# An antibody Fv against a PqqD family protein

The target is a PqqD family protein from Bacteroidota, possibly a single domain of it: MRLKRKLAISENGFIFDPTTGESFSTNNEGIEIIQLLNQQKSDEEIKKYFIENYDIDETGFERSYLDFVTTLRYFNLIEDEQN

The starting binder is an antibody Fv: VH: QVQLVQSGAEVKKPGSSVKVSCKASGGSLSVSATSWVRQAPGQGLEWMGWILSTFEATNYAQKFQGRVIITADESSNTAYMELNSLKSEDTAVYYCAKDPVFTYTEDGIEYGDGLDIWGQGTMVTVSS VL: DIVLTQTPLSLPVSLGDQASISCRSSQSLLDSNGYNSLHWYLQKPGQSPKLLIYKVSNRFSGVPDRFSGSGSGTDFTLKISRVEAEDLGVYFCSQEQYAARFTFGAGTKLELK

The two are predicted to dock like this:
Amino acid sequence: MRLKRKLAISENGFIFDPTTGESFSTNNEGIEIIQLLNQQKSDEEIKKYFIENYDIDETGFERSYLDFVTTLRYFNLIEDEQN
Amino acid sequence: QVQLVQSGAEVKKPGSSVKVSCKASGGSLSVSATSWVRQAPGQGLEWMGWILSTFEATNYAQKFQGRVIITADESSNTAYMELNSLKSEDTAVYYCAKDPVFTYTEDGIEYGDGLDIWGQGTMVTVSS
Amino acid sequence: DIVLTQTPLSLPVSLGDQASISCRSSQSLLDSNGYNSLHWYLQKPGQSPKLLIYKVSNRFSGVPDRFSGSGSGTDFTLKISRVEAEDLGVYFCSQEQYAARFTFGAGTKLELK
Repeated sequence: MRLKRKLAISENGFIFDPTTGESFSTNNEGIEIIQLLNQQKSDEEIKKYFIENYDIDETGFERSYLDFVTTLRYFNLIEDEQN
Repeated sequence: QVQLVQSGAEVKKPGSSVKVSCKASGGSLSVSATSWVRQAPGQGLEWMGWILSTFEATNYAQKFQGRVIITADESSNTAYMELNSLKSEDTAVYYCAKDPVFTYTEDGIEYGDGLDIWGQGTMVTVSS
Repeated sequence: DIVLTQTPLSLPVSLGDQASISCRSSQSLLDSNGYNSLHWYLQKPGQSPKLLIYKVSNRFSGVPDRFSGSGSGTDFTLKISRVEAEDLGVYFCSQEQYAARFTFGAGTKLELK
């Protein structure tokens, strides 16, 4: 799963879909998730990365991550890998 | 059991800005999305945008894009809506409201159950 | 954007009457799971809106069974079997589709004749 290549993405976490005119923004942790998704990391790999590199509540992260990715999907911002 | 308490009424001049707060109690702000909805006197309801406080994910209604900033502060359990470049047409009651947004089941993802918890509203009057 | 059209805009009633309010959507609200995210709210004068019915036909906690919702796709109805004084106010339908974006109908004022 990764972000659609048509999107305009800034380093500050601003995302713009020029086909819909929709905009979306997120914080640094959200940007990091997006970068890992663009490297085609799995959900489990991303969870493991955050648990190992941050002092976080695993259960809370899982729900927040699921909400975030689901939000990206509902904004039509992500796609499955086509290869 | 979550309650939302908003900041008090404000009177503003055209061209200025207003920032309305929405403090959650009896539960965490991060459990669900916070939406902002306004109502001009004698008019209907108009959705402005929402925030998921985790990762500070935001989306705004197109009408308000570029004028509205929605933020959250998890440490104070408070969401904020700032509306810039105020016009007389922005005179309204501004509500915050909570929405679970998604329900995750074995059968897939279901959309939320609507705006189940509302703040008391904040009257913003824009007059010269 | 999805437009919700409510009819009537004003509905005068006597206590004990049945009332029926229509909400029509510019696009189908049916999602891939077979649900319609169409909700109904009641706003009494000087109060915040309160959720009555969610996902077409589910009564929110504490809502009397005289309220019922029905419909699918583009056409939805709220019915009150026996109007009581506490039911007076403005009824809004709303939709919540695609990233939780909300739109609202213009409202229907339920008022005494």

Residues are numbered sequentially along each chain, not by an antibody convention. Binder residues are marked heavy-chain or light-chain. All structures and binding effects are model predictions, and experiments might show otherwise.

## The site

The target presents a strand (E22 to S25), a short loop (T26 and N27), the start of one helix (E29, G30 and I33) and a long face of another (S64 to F75). In the starting design, CDR-H2 runs beside the strand and reaches between the helices, CDR-H3 lies along the long helix, and CDR-L3 meets target E22 and F75. Each variant is made from and compared with the working design, the best one so far.

## CDR-H2 and its neighbouring loops

For heavy-chain F55Y, the predicted change in binding is a decrease. Heavy-chain F55, in CDR-H2, sets its ring among target E29, G30, I33, S64 and F68, while its backbone hydrogen-bonds to T26 and N27. Tyrosine adds only a hydroxyl, yet the variant cannot be placed reliably on the target, so there are no new contacts to explain the result. The edit is dropped.

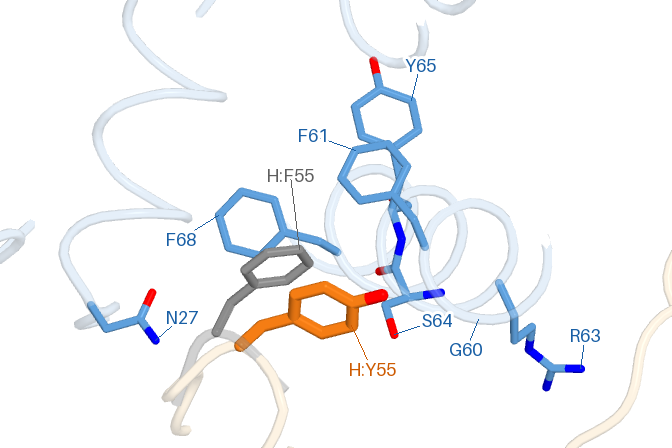
Heavy-chain F55Y is laid onto the earlier pose near target N27, S64, Y65 and F68, with the old side chain gray, the new one orange and target residues blue. These views use one predicted model apiece and draw its polar contacts as dashes; the discussion ignores those that don't recur across predictions.

When heavy-chain A57M/Y104R/Y111K and light-chain A100V are modelled together, the complex is stabilized. In CDR-H2, heavy-chain M57 keeps the alanine's contacts with target F24 and F68 and extends to T71 and L72, as suits a flexible, nonpolar side chain. In CDR-H3, heavy-chain R104 replaces the tyrosine's hydrogen bond to target D67 with a salt bridge, though it sits near the like charge of R63. Heavy-chain K111 lies against target Y74, as the tyrosine did.

In CDR-L3, light-chain V100 reaches target E22, F24 and F75, where alanine made no lasting contact. Elsewhere, heavy-chain N59 gains contact with target F24, and heavy-chain Q65 loses its hydrogen bond to S23. Fuller packing and the new charge pair may both help, but no edit can be credited alone. All four enter the working design.

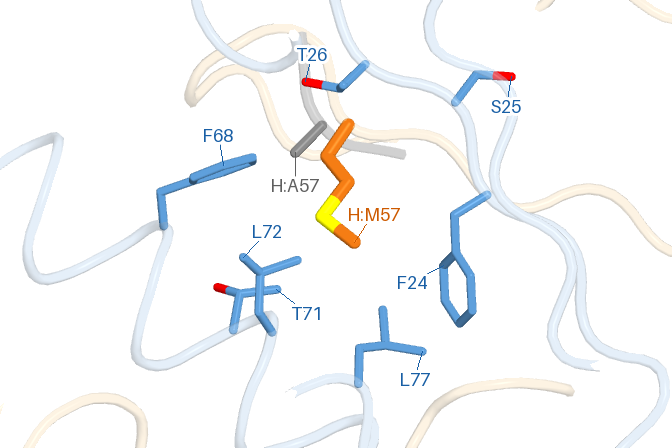
Heavy-chain A57M is shown with target F24, F68, T71 and L72.

On this background, heavy-chain F55Y gives a binder predicted to be about on par with the working design. The tyrosine keeps the phenylalanine's backbone hydrogen bonds and ring contacts, and also rests against target N27. Meanwhile, heavy-chain M57 loses contact with target F68. The ring fits, but its hydroxyl shows no partner, and the edit is not kept.

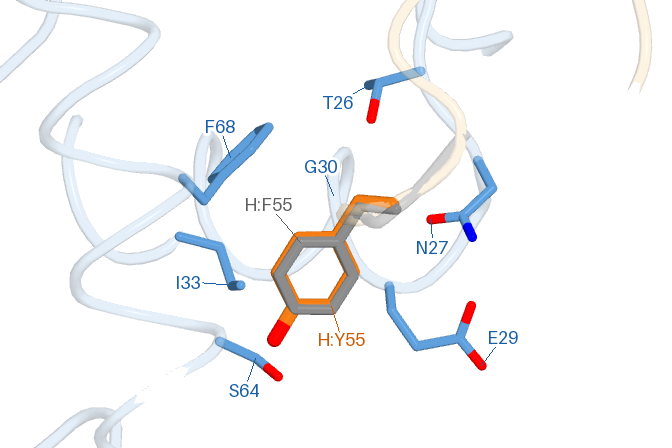
Heavy-chain F55Y is shown with target N27, E29, G30, I33, S64 and F68.

## CDR-L3 and CDR-H3

The light-chain R101I variant is predicted to perform worse against the target than the working design. The arginine, in CDR-L3, lies against target E22 and forms a salt bridge with it. Isoleucine is shorter and uncharged, and the variant has no dependable binding pose. Loss of the charge pair is a plausible cause, and arginine stays.

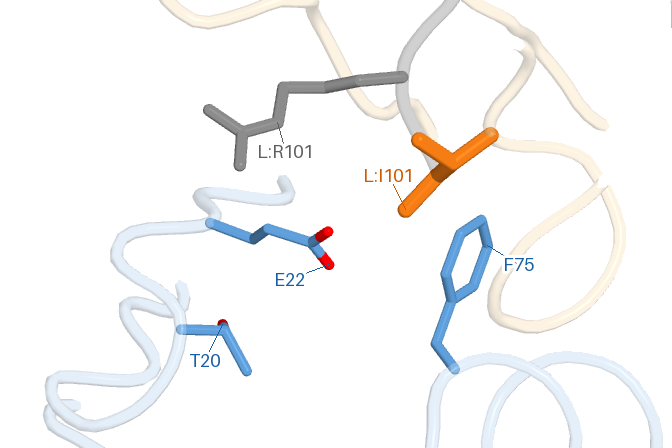
Light-chain R101I is shown with target T20, E22 and F75.

For heavy-chain G108K, the computed binding is essentially unchanged. Neither glycine nor lysine at this CDR-H3 position stays in contact with the target, although the adjacent heavy-chain I109 picks up target Y74. A charge with no partner seems to offer little, and the edit is left out.

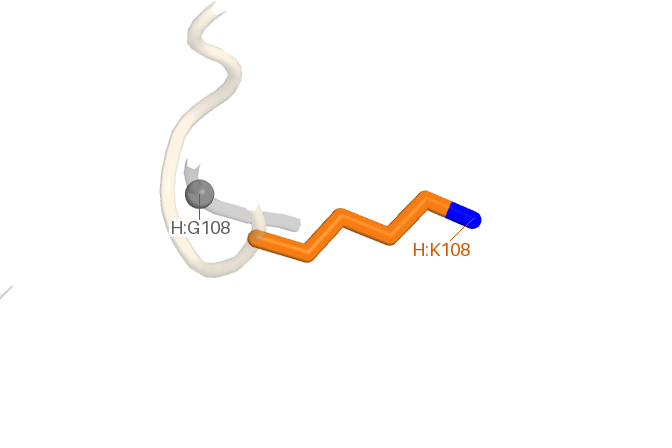
Heavy-chain G108K is shown with the old binder laid onto the new pose and no target residue close enough to draw.

## CDR-H2 at the long helix

When heavy-chain L52K is modelled, the complex becomes more stable. In the working design, the leucine rests on target T71. Lysine preserves that contact and adds a salt bridge to target D67, one helical turn away. Its hydrocarbon stem can stand in for leucine while its charged tip meets the carboxylate, which probably accounts for the gain. This single edit is carried forward.

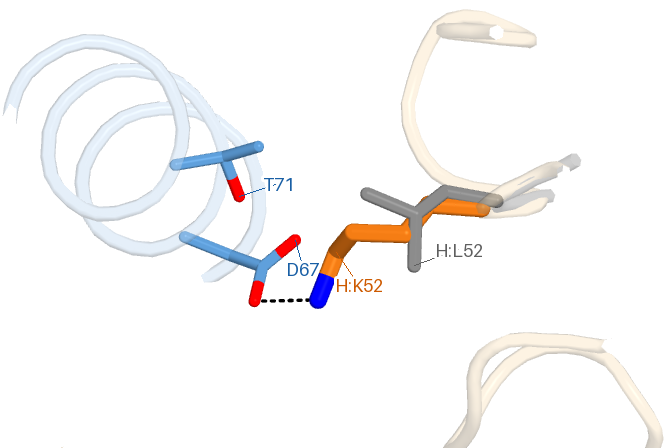
Heavy-chain L52K is shown with target D67 and T71.

With that lysine in place, heavy-chain F55Y is predicted to make a better binder than the working design. The ring contacts and backbone hydrogen bonds persist, and the tyrosine now hydrogen-bonds to target S64. Heavy-chain F102 also gains contact with target Y74.

The same edit has now been unfavorable, neutral and favorable on three backgrounds. The hydroxyl may pay off only when the surrounding residues position it well, though the S64 bond does not persist in later models and is an uncertain explanation. Tyrosine joins the working design.

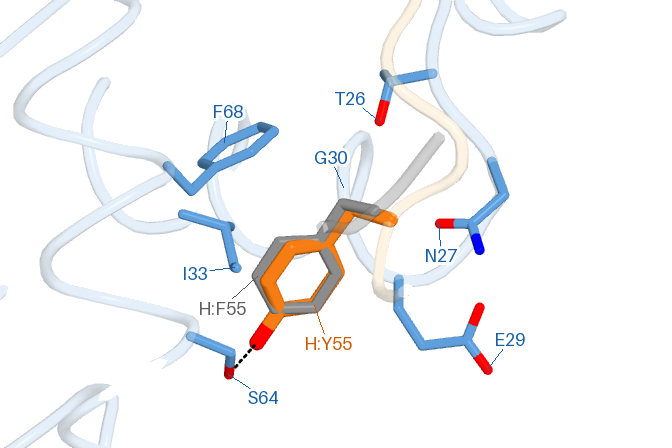
Heavy-chain F55Y is shown with target S64, F68, I33 and N27.

## The loops around target D67 to F75

The heavy-chain F102G variant is expected to perform about as well as the working design. This CDR-H3 phenylalanine covers target D67, T70, T71 and Y74, and its backbone hydrogen-bonds to D67. Glycine only grazes these residues. However, heavy-chain V101 gains contact with target F75, and light-chain E96 forms a hydrogen bond to Y74. These may offset the missing ring, which appears less essential than its contacts suggest. With no gain, phenylalanine stays.

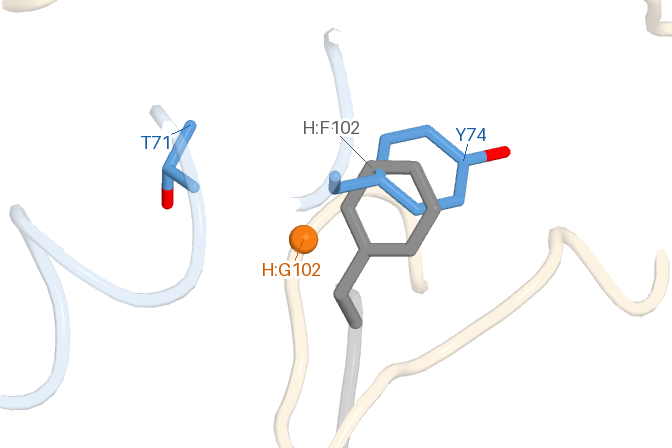
Heavy-chain F102G is shown near target T71 and Y74, with the old binder laid onto the new pose.

For heavy-chain V31D/K52N/E56S/I109H, the predicted change in binding is a large decrease. In CDR-H1, heavy-chain D31 forms a salt bridge with target R63, which valine hardly reached. Heavy-chain N52 trades the lysine's packing and its salt bridge to target D67 for hydrogen bonds to D67 and T71. Heavy-chain S56 only brushes target S25 to N27, whereas glutamate rested on N27. Heavy-chain H109 gives up the isoleucine's contacts with target L66 and T70.

Light-chain E96 gains a hydrogen bond to target Y74, and light-chain A99 meets E22. The new contacts apparently cannot make up for the lost packing and the lysine's charge pair, although the blame cannot be assigned to one edit. None is kept.

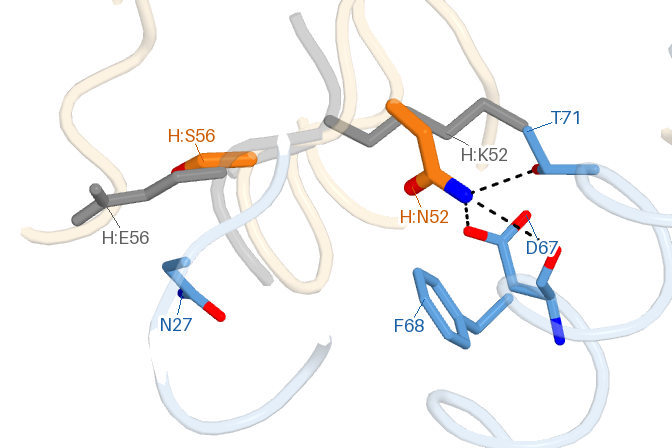
Heavy-chain K52N/E56S is shown with target N27, D67, F68 and T71.

When heavy-chain V101F and light-chain Y98P/F102Y are modelled together, the complex is stabilized. In CDR-H3, heavy-chain V101 sits against target D67, while the phenylalanine replacing it lies on Y74 and F75. In CDR-L3, light-chain P98 keeps the tyrosine's contact with target Y74 and adds F75. Light-chain position 102 has no lasting target contact before or after. Heavy-chain R104 also gains a hydrogen bond to target T70.

Phenylalanine and proline both offer nonpolar surfaces that suit aromatic rings, so better coverage of target Y74 and F75 is a reasonable reading. The individual contributions are unresolved, and all three edits are carried forward.

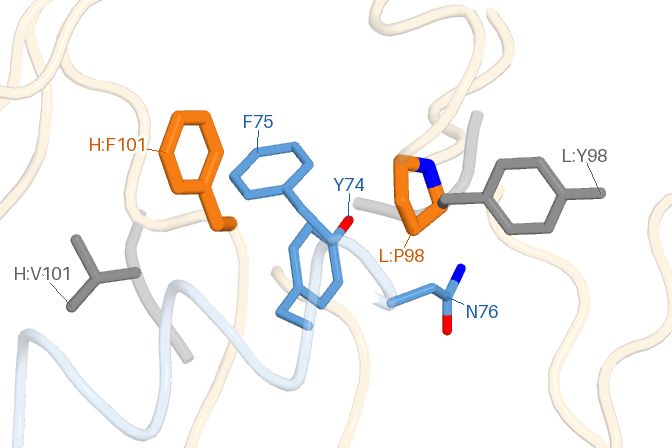
Light-chain Y98P and heavy-chain V101F are shown with target Y74, F75 and N76, with the old binder laid onto the new pose.

## Side chains across CDR-H2, CDR-H3 and CDR-L3

Heavy-chain E56G is predicted to make a poorer binder than the working design. The glutamate rests against target N27, while glycine makes only glancing contact with S25 to N27, much as serine did in the earlier combination. A longer side chain may be needed to cover N27, and glycine may also loosen CDR-H2 beside its backbone hydrogen bonds. Glutamate stays.

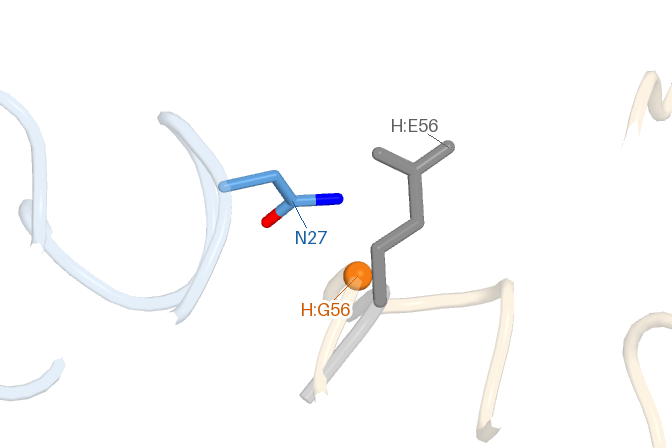
Heavy-chain E56G is shown with target N27.

The heavy-chain D99I variant is predicted to perform far worse than the working design. Neither residue holds a contact with the target from this position at the base of CDR-H3. Further along the loop, however, heavy-chain F102 loses target T70 and T71, and heavy-chain R104 loses L66. New contacts appear from heavy-chain M57 to target L72, light-chain A99 to F75 and light-chain V100 to Y74. The shifts suggest that the aspartate supports the loop's shape, a polar role isoleucine could not fill. The edit is discarded.

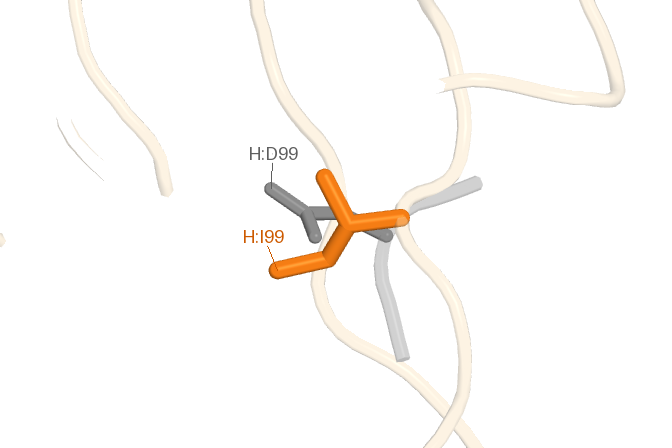
Heavy-chain D99I is shown with no target residue close enough to draw.

For light-chain R101Y, the computed change in binding is a large decrease. The arginine now both pairs with target E22 and lies against F75. Tyrosine maintains no target contact, and heavy-chain R104 loses its hydrogen bond to T70. Both an aliphatic and an aromatic replacement have fared worse here, which points to a need for the arginine's charge and reach. It is retained.

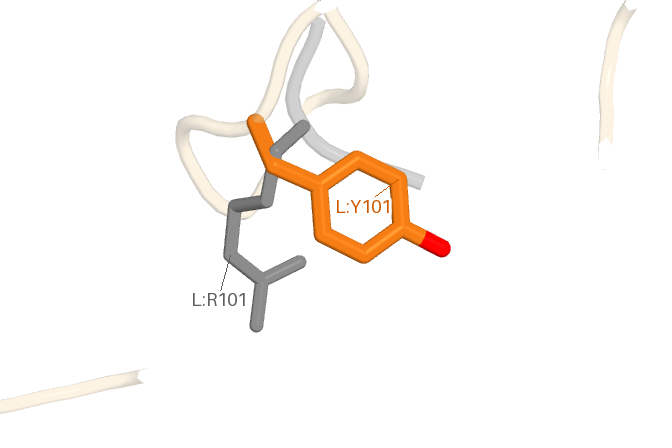
Light-chain R101Y is shown with the old binder laid onto the new pose and no target residue close enough to draw.

## CDR-H2 between the helices

When heavy-chain Y55G is modelled, the complex is strongly destabilized. Glycine removes the ring that sits among target E29, G30, I33, S64 and F68, and no reliable pose emerges. Glycine could in principle still make the backbone hydrogen bonds to target T26 and N27, so the ring probably anchors this part of the loop. The edit is not adopted.

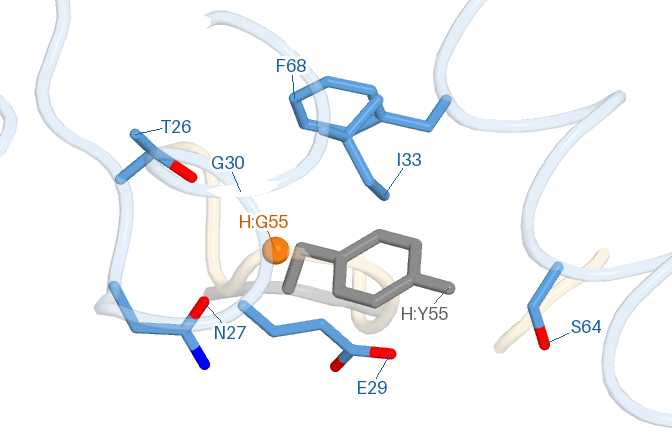
Heavy-chain Y55G is shown with target N27, E29, G30, I33, S64 and F68.

Heavy-chain Y55H is predicted to make a much poorer binder than the working design. Histidine preserves the backbone hydrogen bonds to target T26 and N27, but of the tyrosine's packing partners it keeps only F68. Heavy-chain R104 also loses its hydrogen bond to target T70, and light-chain P98 loses F75. The smaller, more polar ring seems unable to fill the space between the helices, and backbone bonding does not appear to be enough. Tyrosine stays.

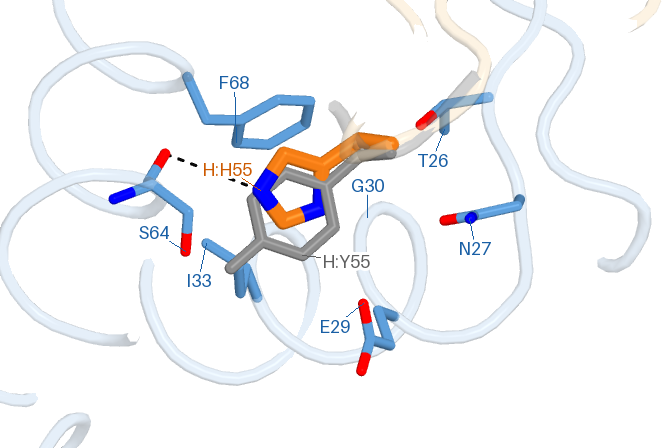
Heavy-chain Y55H is shown with target T26, N27, I33, S64 and F68.

## The complex as a whole

The best design carries heavy-chain L52K/F55Y/A57M/V101F/Y104R/Y111K and light-chain Y98P/A100V/F102Y. It is predicted to bind far better than the starting design, and its interface is modelled with confidence.

Its sequence is: VH: QVQLVQSGAEVKKPGSSVKVSCKASGGSLSVSATSWVRQAPGQGLEWMGWIKSTYEMTNYAQKFQGRVIITADESSNTAYMELNSLKSEDTAVYYCAKDPFFTRTEDGIEKGDGLDIWGQGTMVTVSS VL: DIVLTQTPLSLPVSLGDQASISCRSSQSLLDSNGYNSLHWYLQKPGQSPKLLIYKVSNRFSGVPDRFSGSGSGTDFTLKISRVEAEDLGVYFCSQEQPAVRYTFGAGTKLELK

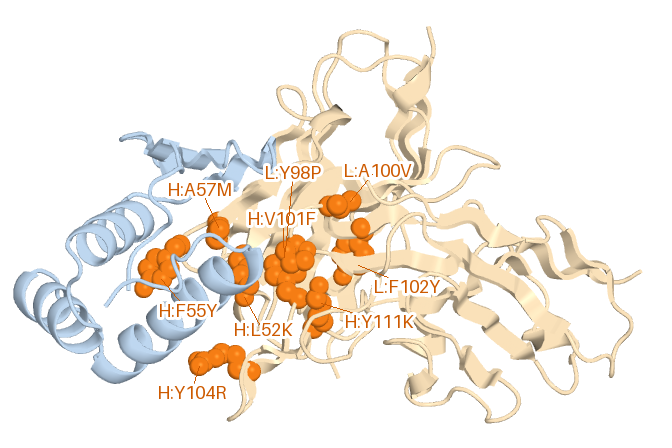
The whole final complex is shown with the target pale blue, the binder pale orange and the side chains that differ from the start as orange spheres.

## What this target wants from a binder

The predictions favor a large aromatic ring at heavy-chain 55, seated among target E29, G30, I33, S64 and F68. Tyrosine's advantage over phenylalanine depends on the background. Around it, CDR-H2 holds target S25 to N27 through backbone hydrogen bonds, with heavy-chain E56 covering N27 and heavy-chain N59 bonding to E22 and S23.

They also favor long, positively charged side chains facing the target's acids: lysine at heavy-chain 52 for D67, and arginine at light-chain 101 for E22. Each packs against a neighbouring target residue as well.

Nonpolar side chains cover much of the rest. Heavy-chain W50 and M57 lie on target F24, with M57 reaching F68 and T71, while heavy-chain F101 and light-chain P98 cover Y74 and F75. Heavy-chain R104 and I109 meet target T70. The edits among these arrived in groups, so their individual value is less certain, and the ring of heavy-chain F102 can be removed at little predicted cost.

The predictions argue against glycine or histidine at heavy-chain 55, glycine at heavy-chain 56, and uncharged replacements for light-chain R101. They also disfavor isoleucine in place of heavy-chain D99, which seems to support the interface without touching the target.